Scientist: The surface this antibody Fv covers is mostly helix, with a neighbouring strand and some loop, on a GIY-YIG domain-containing protein from Bacillota.

The target is: MKQEGHSPKGTPFYCCQEFIYRKGRISMNYTYILTCADGTFYCGWTNDLDKRLKVHNQGKGAKYTKPRRPVVLSYYEAFETKQEAMSREYAIKHMSRAEKEHLIKKTGFQRTS

The starting binder is: VH: EVQLQQSGAELVKPGASVKLSCTASGFSTISYYLHWVKQRPEKGLEWIGRIVPYNGDTKYDPKFQDKATITADTSSNTAYLQLSSLTSEDTAVYYCAGQDGTSLDYWGQGTTLTVSS VL: DIQMTQSPASLSASVGETVTITCRASGNINKFLAWYQQKQGKSPQLLVYNANSLEDGVPSRFSGSGSGTQYSLKINSLQPEDFGSYYCQHNVGGRFTFGGGTKLEIK

Folding the sequences together gives this model.
């Protein structure tokens, strides 16, 4: 990961494997924000954050992120259903840049100067 | 400048229904979720459920699935909690709360519901 | 759904003491945990989000910690205004489940 986070605690990837129970597998669905190399944001959803971030940085994630690599995970939320994750993605996509910056700051995910 | 203003206290009889309201200001109507939380006298907080205002989707704690109905009117930035078949166990303060990211950052003042014969 | 067990249920302490309140989750909640303070007669207020991030305006004597299933709120150098109730809450899977609460009385 090359992106410097904007949060004092910048802990970009602690999330995905910790929800898996020993006897039953609970698959979570995530809504996420990436900070691109040009400072713009990309919002998406996935059922596997670690894999999705790798795919974006390999240039196979989205047309928007390909020329804007490297991308850094700056925000995420976890949901029981993909419908919830998709609804949250829609909500976040309608946020202004200032609103997205606020959301990212609130998570403590991003390292900031 | 996010503010949540709740409707006034209610005194109702057992078996009736009641509809409480919460009006938001300073929120984006697309980007925010509203939650309802119950607190019985001298008891803790219980999450009832939440609504996604722009599409009306709801999620409830199973304890409240058959008791509570959450709705919203985006034109007035108002969410509602309807409680049915009221009993003395429904006597409580009911809070609405606004989700900011992954936490409930904004809280209304609470509405006291008293269910008494 | 993931349950929260909060302890202690009540606590008495003197001004200047340090206290710790704990929450245990029945499953891994991956730091998706918040702490709230509720003063008597008032609405809850957010203190800590994502386990260890302080909400703006919250005094630095408050701190959150933990991971996995075990989380704590620590209050250093208790002040008279810290009297009230404290609640943890997870938000995993879009569910917002509260712990049972801790009533903090200051002597």
């Amino acid at each position: 990961m090359k992106q410097e986070g904007h949060s004092p605690k910048g802990t970009p990837f602690y999330c995905c494997q910790e929800f898996i129970y020993r006897k039953g597998r609970i698959s979570m669905n995530y809504t996420y924000i990436l900070t691109c190399a040009d400072g713009t944001f990309y919002c998406g959803w996935t059922n596997d954050l670690d894999k999705r971030l790798k795919v974006h940085n390999q240039g196979k994630g989205a047309k928007y992120t390909k020329p804007r690599r490297p991308v850094v995970l700056s925000y995420y939320e976890a949901f029981e259903t993909k419908q919830e994750a998709m609804s949250r993605e829609y909500a976040i996509k309608h946020m202004s840049r200032a609103e997205k910056e606020h959301l990212i700051k609130k998570t403590g995910f991003q390292r900031t100067s | 400048e996010v503010q949540l203003q709740q409707s006034g206290a209610e005194l109702v009889k057992p078996g009736a229904s009641v509809k409480l309201s919460c009006t938001a200001s300073g929120f984006s109507t697309i980007s925010y979720y509203l939650h309802w939380v119950k607190q019985r006298p001298e008891k803790g907080l219980e999450w009832i459920g939440r609504i996604v205002p722009y599409n009306g989707d709801t999620k409830y704690d199973p304890k409240f699935q058959d008791k509570a109905t959450i709705t919203a009117d985006t034109s007035s930035n108002t969410a509602y909690l309807q409680l049915s078949s009221l009993t003395s166990e429904d006597t409580a303060v009911y809070y609405c709360a606004g989700q900011d990211g992954t936490s409930l950052d904004y809280w209304g003042q609470g509405t006291t519901l008293t269910v008494s014969s | 759904d993931i349950q929260m067990t909060q302890s202690p249920a009540s606590l008495s302490a003197s001004v200047g003491e340090t206290v710790t309140i704990t929450c245990r989750a029945s499953g891994n909640i991956n730091k998706f945990l918040a702490w709230y303070q509720q003063k008597q007669g008032k609405s809850p207020q957010l203190l800590v989000y994502n386990a260890n991030s302080l909400e703006d305006g919250v005094p630095s004597r408050f701190s959150g910690s933990g991971s996995g299933t075990q989380y704590s709120l620590k209050i250093n150098s208790l002040q008279p205004e810290d009297f009230g109730s404290y609640y943890c809450q997870h938000n995993v899977g879009g569910r917002f489940t509260f712990g049972g609460g801790t009533k903090l009385e200051i002597k």

Colleague: Every structure and binding outcome here is computed, not measured. Numbering is sequential along each chain. Binder residues carry VH or VL; the others are the target's.

Scientist: True or false: with Y to R at VL position 49, the candidate binds less tightly than the starting design.

Colleague: False; it is predicted to bind more tightly and becomes the incumbent. This framework position still rests against K106 and T107, but loses a hydrogen bond to the K106 backbone and brings like charges together. VL F32 gains contact with E77, though the contacts don't readily explain the improvement.

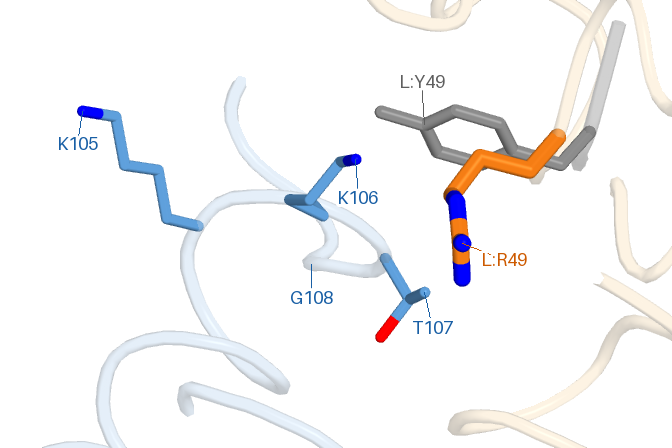
Y to R at VL position 49 beside K106 and T107, with the old side chain gray, the new orange and target residues blue. The close-ups each come from a single predicted structure, whose polar contacts are dashed; the description keeps to bonds found in a majority of the models.

Scientist: Can Y to N at VH position 32, with V to L at VH position 52, out-bind the incumbent?

Colleague: Yes, in the prediction, and both carry forward. In CDR-H2, valine only grazes S87, whereas leucine packs against S87 and A91, perhaps through its longer reach. VH position 32 stays peripheral. The binder shifts, giving VH D100 a salt bridge to K106 and shedding contacts with E77. Neither replacement can take sole credit.

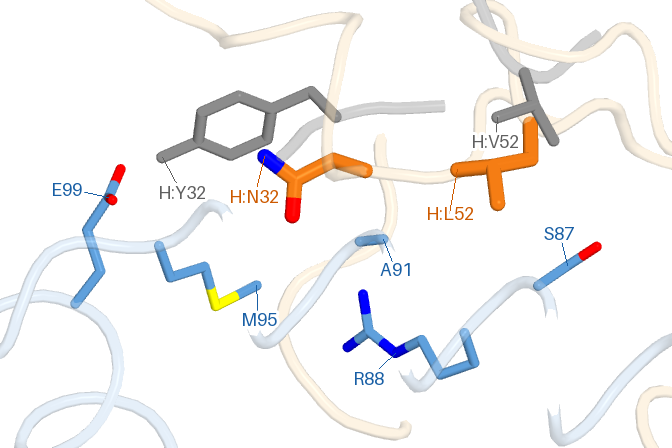
V to L at VH position 52 and Y to N at VH position 32, near S87, R88, A91 and M95.

Scientist: Tell me whether E to Y at VL position 55, with R to H at VL position 95, affects binding.

Colleague: It seems to: predicted binding weakens. The glutamate's salt bridge to K106 disappears, and the arginine's bridge to E80 becomes a histidine hydrogen bond. Losing complementary charges is a plausible cause.

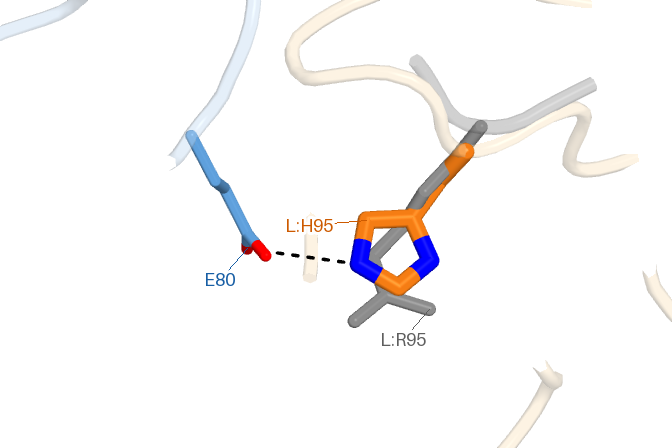
R to H at VL position 95, beside E80.

Scientist: Should I expect L to W at VH position 52, with N to E at VL position 28, to boost binding?

Colleague: No, expect a decline. Tryptophan reaches Y90, but the binder moves, perhaps to accommodate its bulk, and VH Y33 leaves R88 while VH N55 loses its bond to S87. The VL replacement also gives up a hydrogen bond to the E18 backbone.

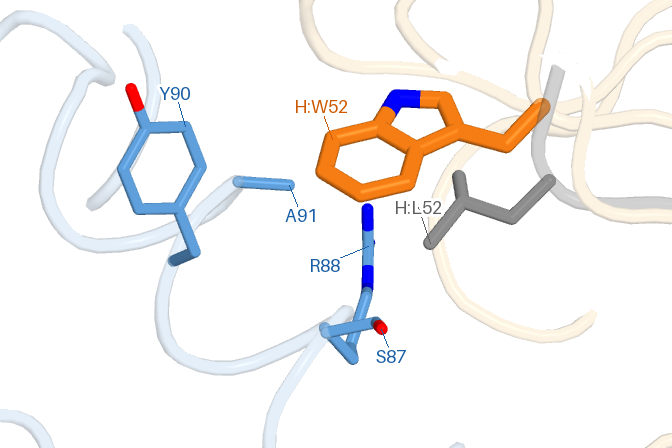
L to W at VH position 52, near S87, Y90 and A91.

Scientist: What does Y to K at VH position 33 do to affinity?

Colleague: It lowers predicted affinity sharply. This CDR-H1 ring lies against F79 and R88. Lysine forms a salt bridge with E77, but sacrifices that packing and puts positive charge near R88. The binder shifts, and the new bridge apparently cannot compensate.

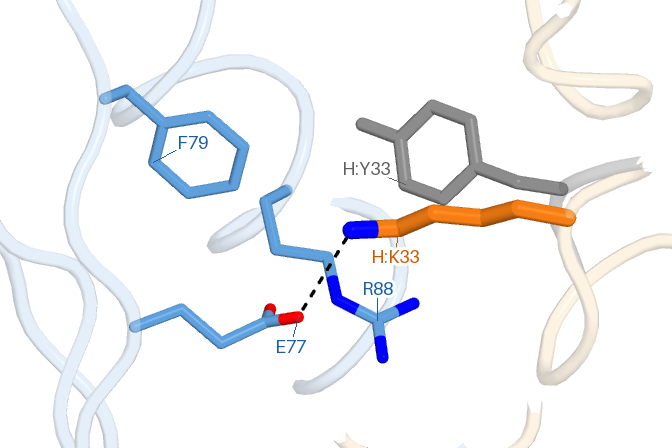
Y to K at VH position 33 near E77, F79 and R88, with the old binder overlaid on the new pose.

Scientist: True or false: Y to I at VH position 54, with F to W at VL position 32, loosens binding.

Colleague: False; modelled binding tightens, and both join the incumbent. Isoleucine trades tyrosine's hydrogen bond to the S87 backbone for packing that extends from Y90 to A91 and H94, a stretch that may suit a branched hydrophobic side chain. Tryptophan keeps the contact with Y76, and VH S31 gains a bond to the A91 backbone. Either replacement could be responsible.

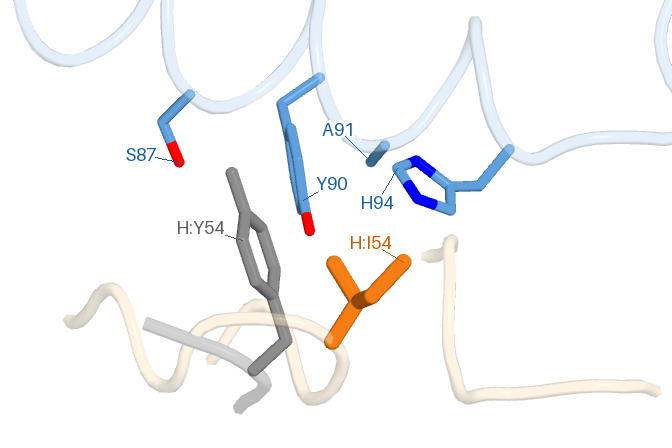
Y to I at VH position 54, near S87, Y90, A91 and H94.

Scientist: Can D to R at VH position 57, with D to S at VH position 100, beat the incumbent?

Colleague: No, it is predicted to fall short. Arginine keeps a hydrogen bond to S87 but stops packing there. In CDR-H3, serine still bonds to H102 but lacks aspartate's packing and salt bridge with K106.

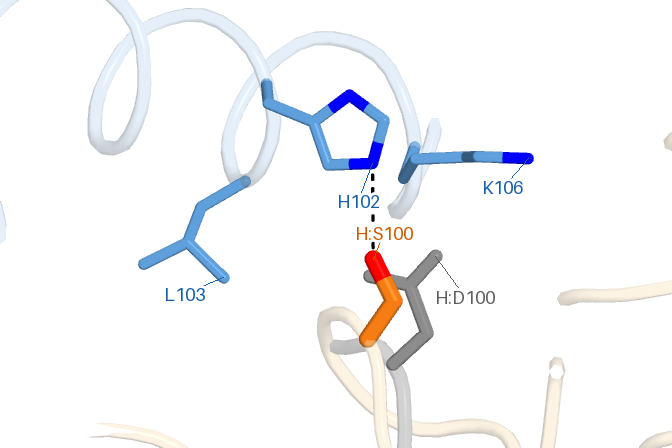
D to S at VH position 100, near H102 and K106.

Scientist: Tell me whether K to S at VH position 59, with G to H at VL position 93, matters.

Colleague: Apparently so: computed binding weakens. Short, neutral serine cannot reproduce lysine's salt bridges to E80 and E84. In CDR-L3, histidine touches M28 and E80, but glycine's backbone-to-backbone hydrogen bond with E80 is gone.

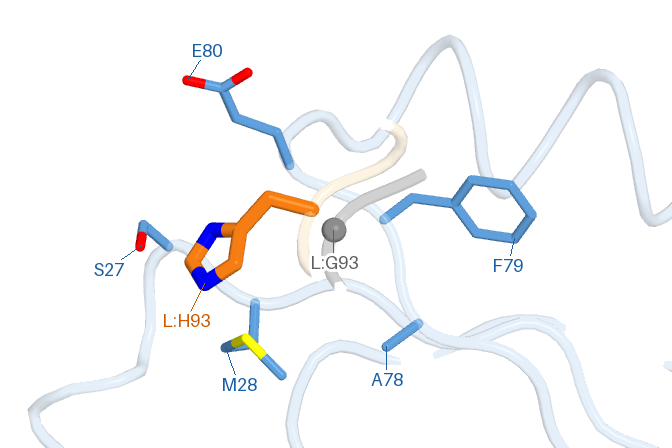
G to H at VL position 93, near M28 and E80.

Scientist: Should I expect a boost from G to R at VH position 101, with G to T at VL position 94?

Colleague: No, a decline is predicted. Arginine adds packing on Y75 and L103, and threonine on E80, but the VL glycine's backbone bond with A78 goes. The binder also shifts, separating VH Y33 from R88 and VH D100 from K106. The added bulk may displace more than it contributes.

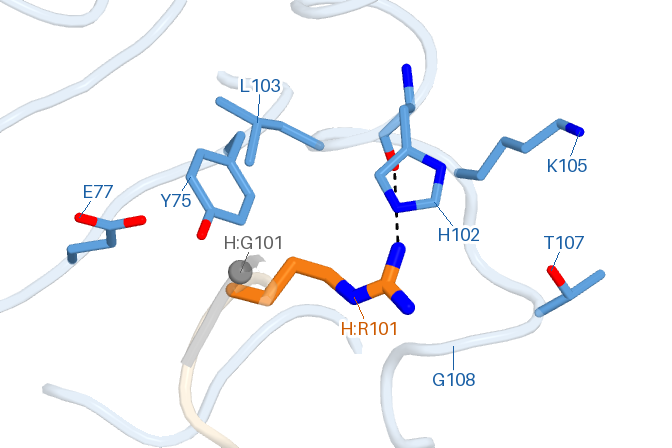
G to R at VH position 101, near Y75, E77 and L103.

Scientist: What do S to T at VH position 28 and I to P at VH position 54 do to affinity?

Colleague: They lower it in the model. The first position has little contact to lose, but proline abandons isoleucine's hold on Y90, A91 and H94. Neighbouring VH N55 loses its bond to S87, possibly because proline constrains the loop.

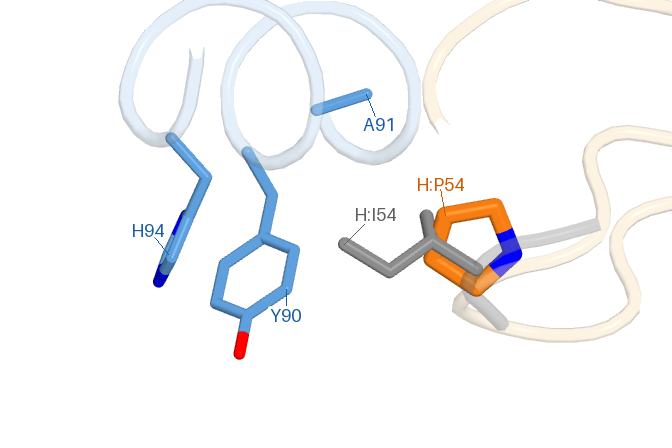
I to P at VH position 54, near Y90, A91 and H94.

Scientist: True or false: S to M at VH position 31, with N to V at VL position 30, weakens binding.

Colleague: False; predicted binding is roughly equal, so the incumbent stays. Methionine adds contact with H94 but loses serine's hydrogen bond to the A91 backbone, perhaps an even trade. The VL position only skims the target either way.

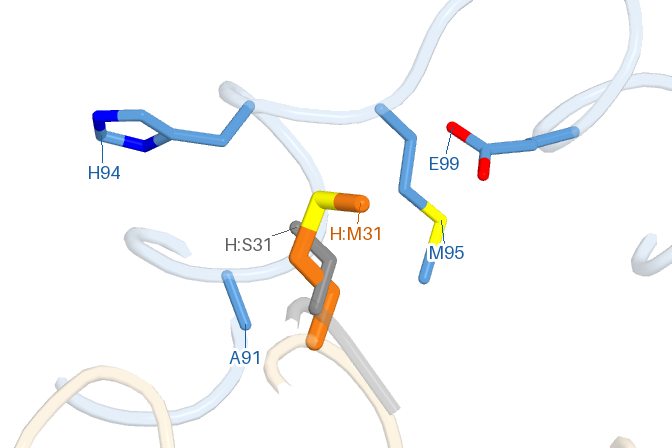
S to M at VH position 31, near A91, H94 and M95.

Scientist: Can S to D at VH position 31, with G to A at VL position 27, out-bind the incumbent?

Colleague: No, its modelled binding falls short. Aspartate also loses the bond to A91, and sits near E99, where the negative charges probably repel. The VL replacement removes only a glancing touch on I20.

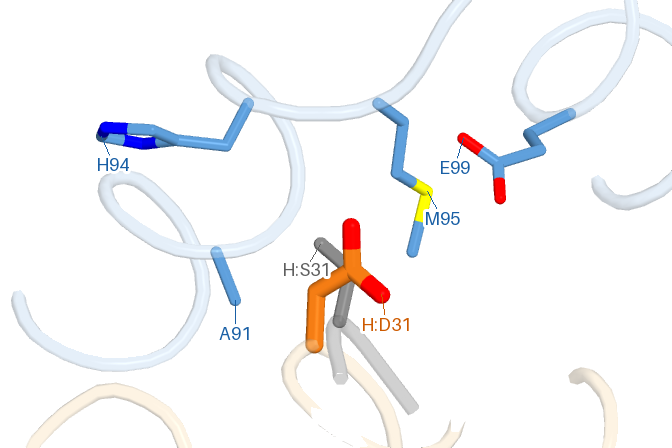
S to D at VH position 31, near A91, M95 and E99.

Scientist: Tell me whether L to R at VH position 52, with G to V at VL position 94, changes binding.

Colleague: It seems to: predicted binding weakens greatly. The binder cannot be placed reliably, so there are no new contacts to interpret. Leucine's packing on S87 and A91 and glycine's backbone bond with A78 are both at stake.

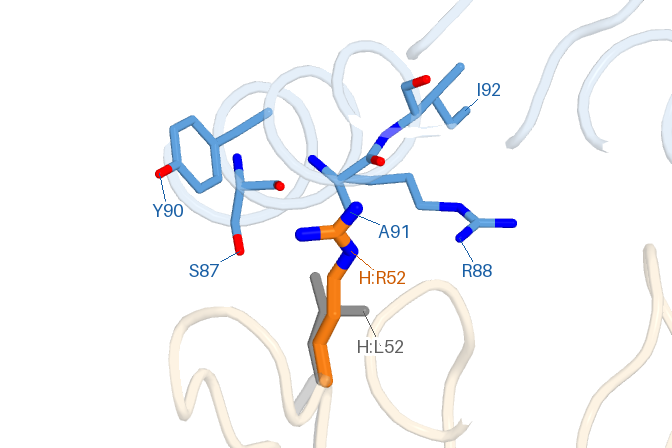
L to R at VH position 52 near S87 and A91, with the candidate overlaid on the incumbent's pose.

Scientist: Should I expect S to Q at VH position 31, with I to Y at VH position 54, to help?

Colleague: No, expect weaker binding. Glutamine bonds to the backbone of H94 instead of A91, and the restored tyrosine packs only against Y90. Both positions let go of A91, which may explain the decline.

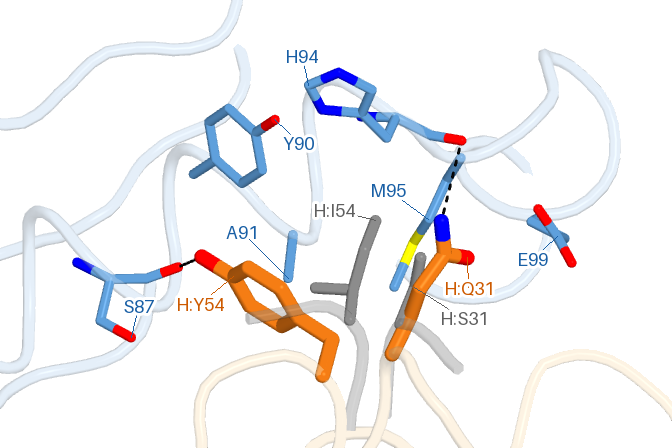
S to Q at VH position 31 and I to Y at VH position 54, near Y90, A91 and H94.

Scientist: What does L to I at VH position 52 do to affinity?

Colleague: It lowers computed affinity steeply. Isoleucine meets R88 instead of S87 and A91, and VH S31 stops packing on A91. New hydrogen bonds elsewhere don't rescue it. The two side chains are equally large and both hydrophobic, so where they branch seems to matter.

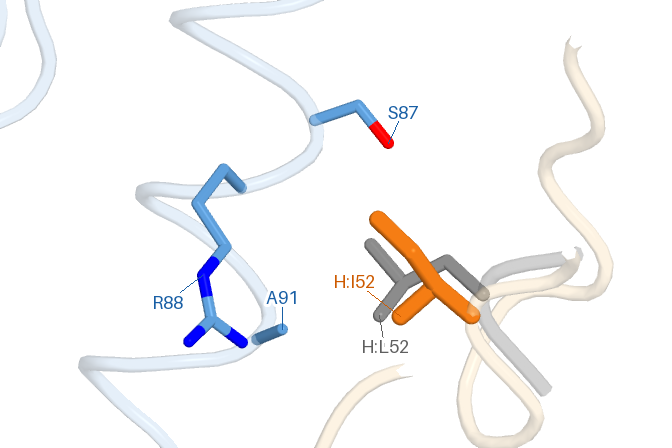
L to I at VH position 52, near S87, R88 and A91.

Scientist: True or false: D to G at VH position 100, with R to Y at VL position 49, weakens binding.

Colleague: False; the prediction is about level, and the incumbent stays. Glycine bonds to H102 through its backbone but releases K106. Tyrosine packs on K106 without the bond arginine now makes to its backbone. Compensation may come from VL N50, which gains contacts with K106 and G108, and VL D56, which forms a salt bridge with K105.

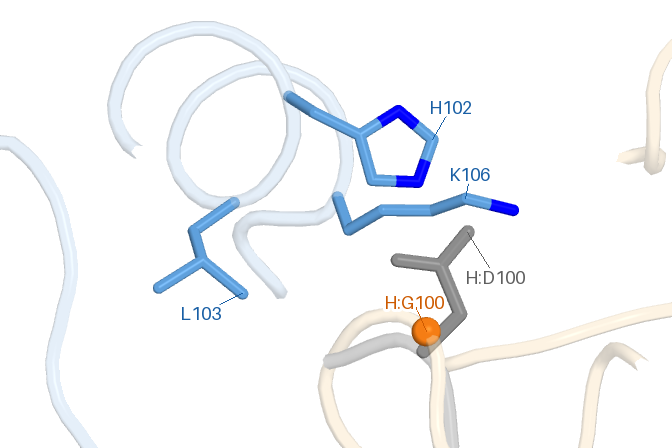
D to G at VH position 100, near H102 and K106.

Scientist: Can L to E at VH position 52, with E to L at VL position 55, out-bind the incumbent?

Colleague: No, it is predicted to fall far short. The new glutamate hydrogen-bonds to S87 but forfeits the packing there and on A91, while VH S31 also loses A91. The VL replacement removes a salt bridge to K106, so both may contribute.

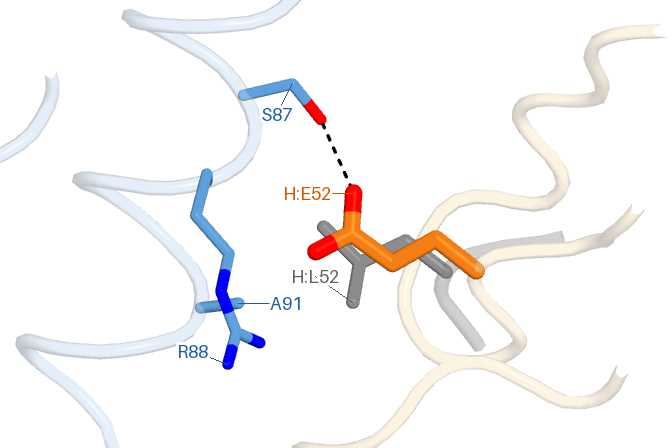
L to E at VH position 52, near S87 and A91.

Scientist: Which design comes out best overall?

Colleague: The one carrying VH N32, VH L52, VH I54, VL W32 and VL R49. It is predicted to bind far better than the start, with a confidently modelled interface.

Its sequence is: VH: EVQLQQSGAELVKPGASVKLSCTASGFSTISNYLHWVKQRPEKGLEWIGRILPINGDTKYDPKFQDKATITADTSSNTAYLQLSSLTSEDTAVYYCAGQDGTSLDYWGQGTTLTVSS VL: DIQMTQSPASLSASVGETVTITCRASGNINKWLAWYQQKQGKSPQLLVRNANSLEDGVPSRFSGSGSGTQYSLKINSLQPEDFGSYYCQHNVGGRFTFGGGTKLEIK

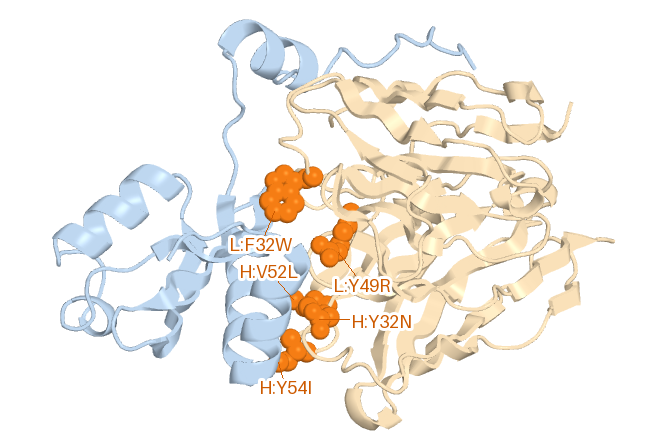
The final complex, with the target pale blue, the binder pale orange and side chains that differ from the start as orange spheres.

Scientist: So what does this target want from a binder?

Colleague: The predictions favor closely fitted hydrophobic packing around A91: leucine specifically at VH position 52 and isoleucine at VH position 54, with VH S31 bonding to the backbone nearby. They also favor the aromatic VH Y33 against F79 and R88.

Around that core, they favor complementary charges, with VH K59 and VL R95 facing the acidic E80 and E84 patch and VL E55 facing K106. The bridge from VH D100 appears dispensable when other contacts form. VL G93 and VL G94 supply backbone bonds to E80 and A78.

They argue against bulk, charge or altered branching at VH position 52, lysine at VH position 33, proline at VH position 54, an acid near E99, and larger residues in place of those glycines. Most of these lessons rest on paired replacements, so the clearest are the isolated ones at VH positions 33 and 52.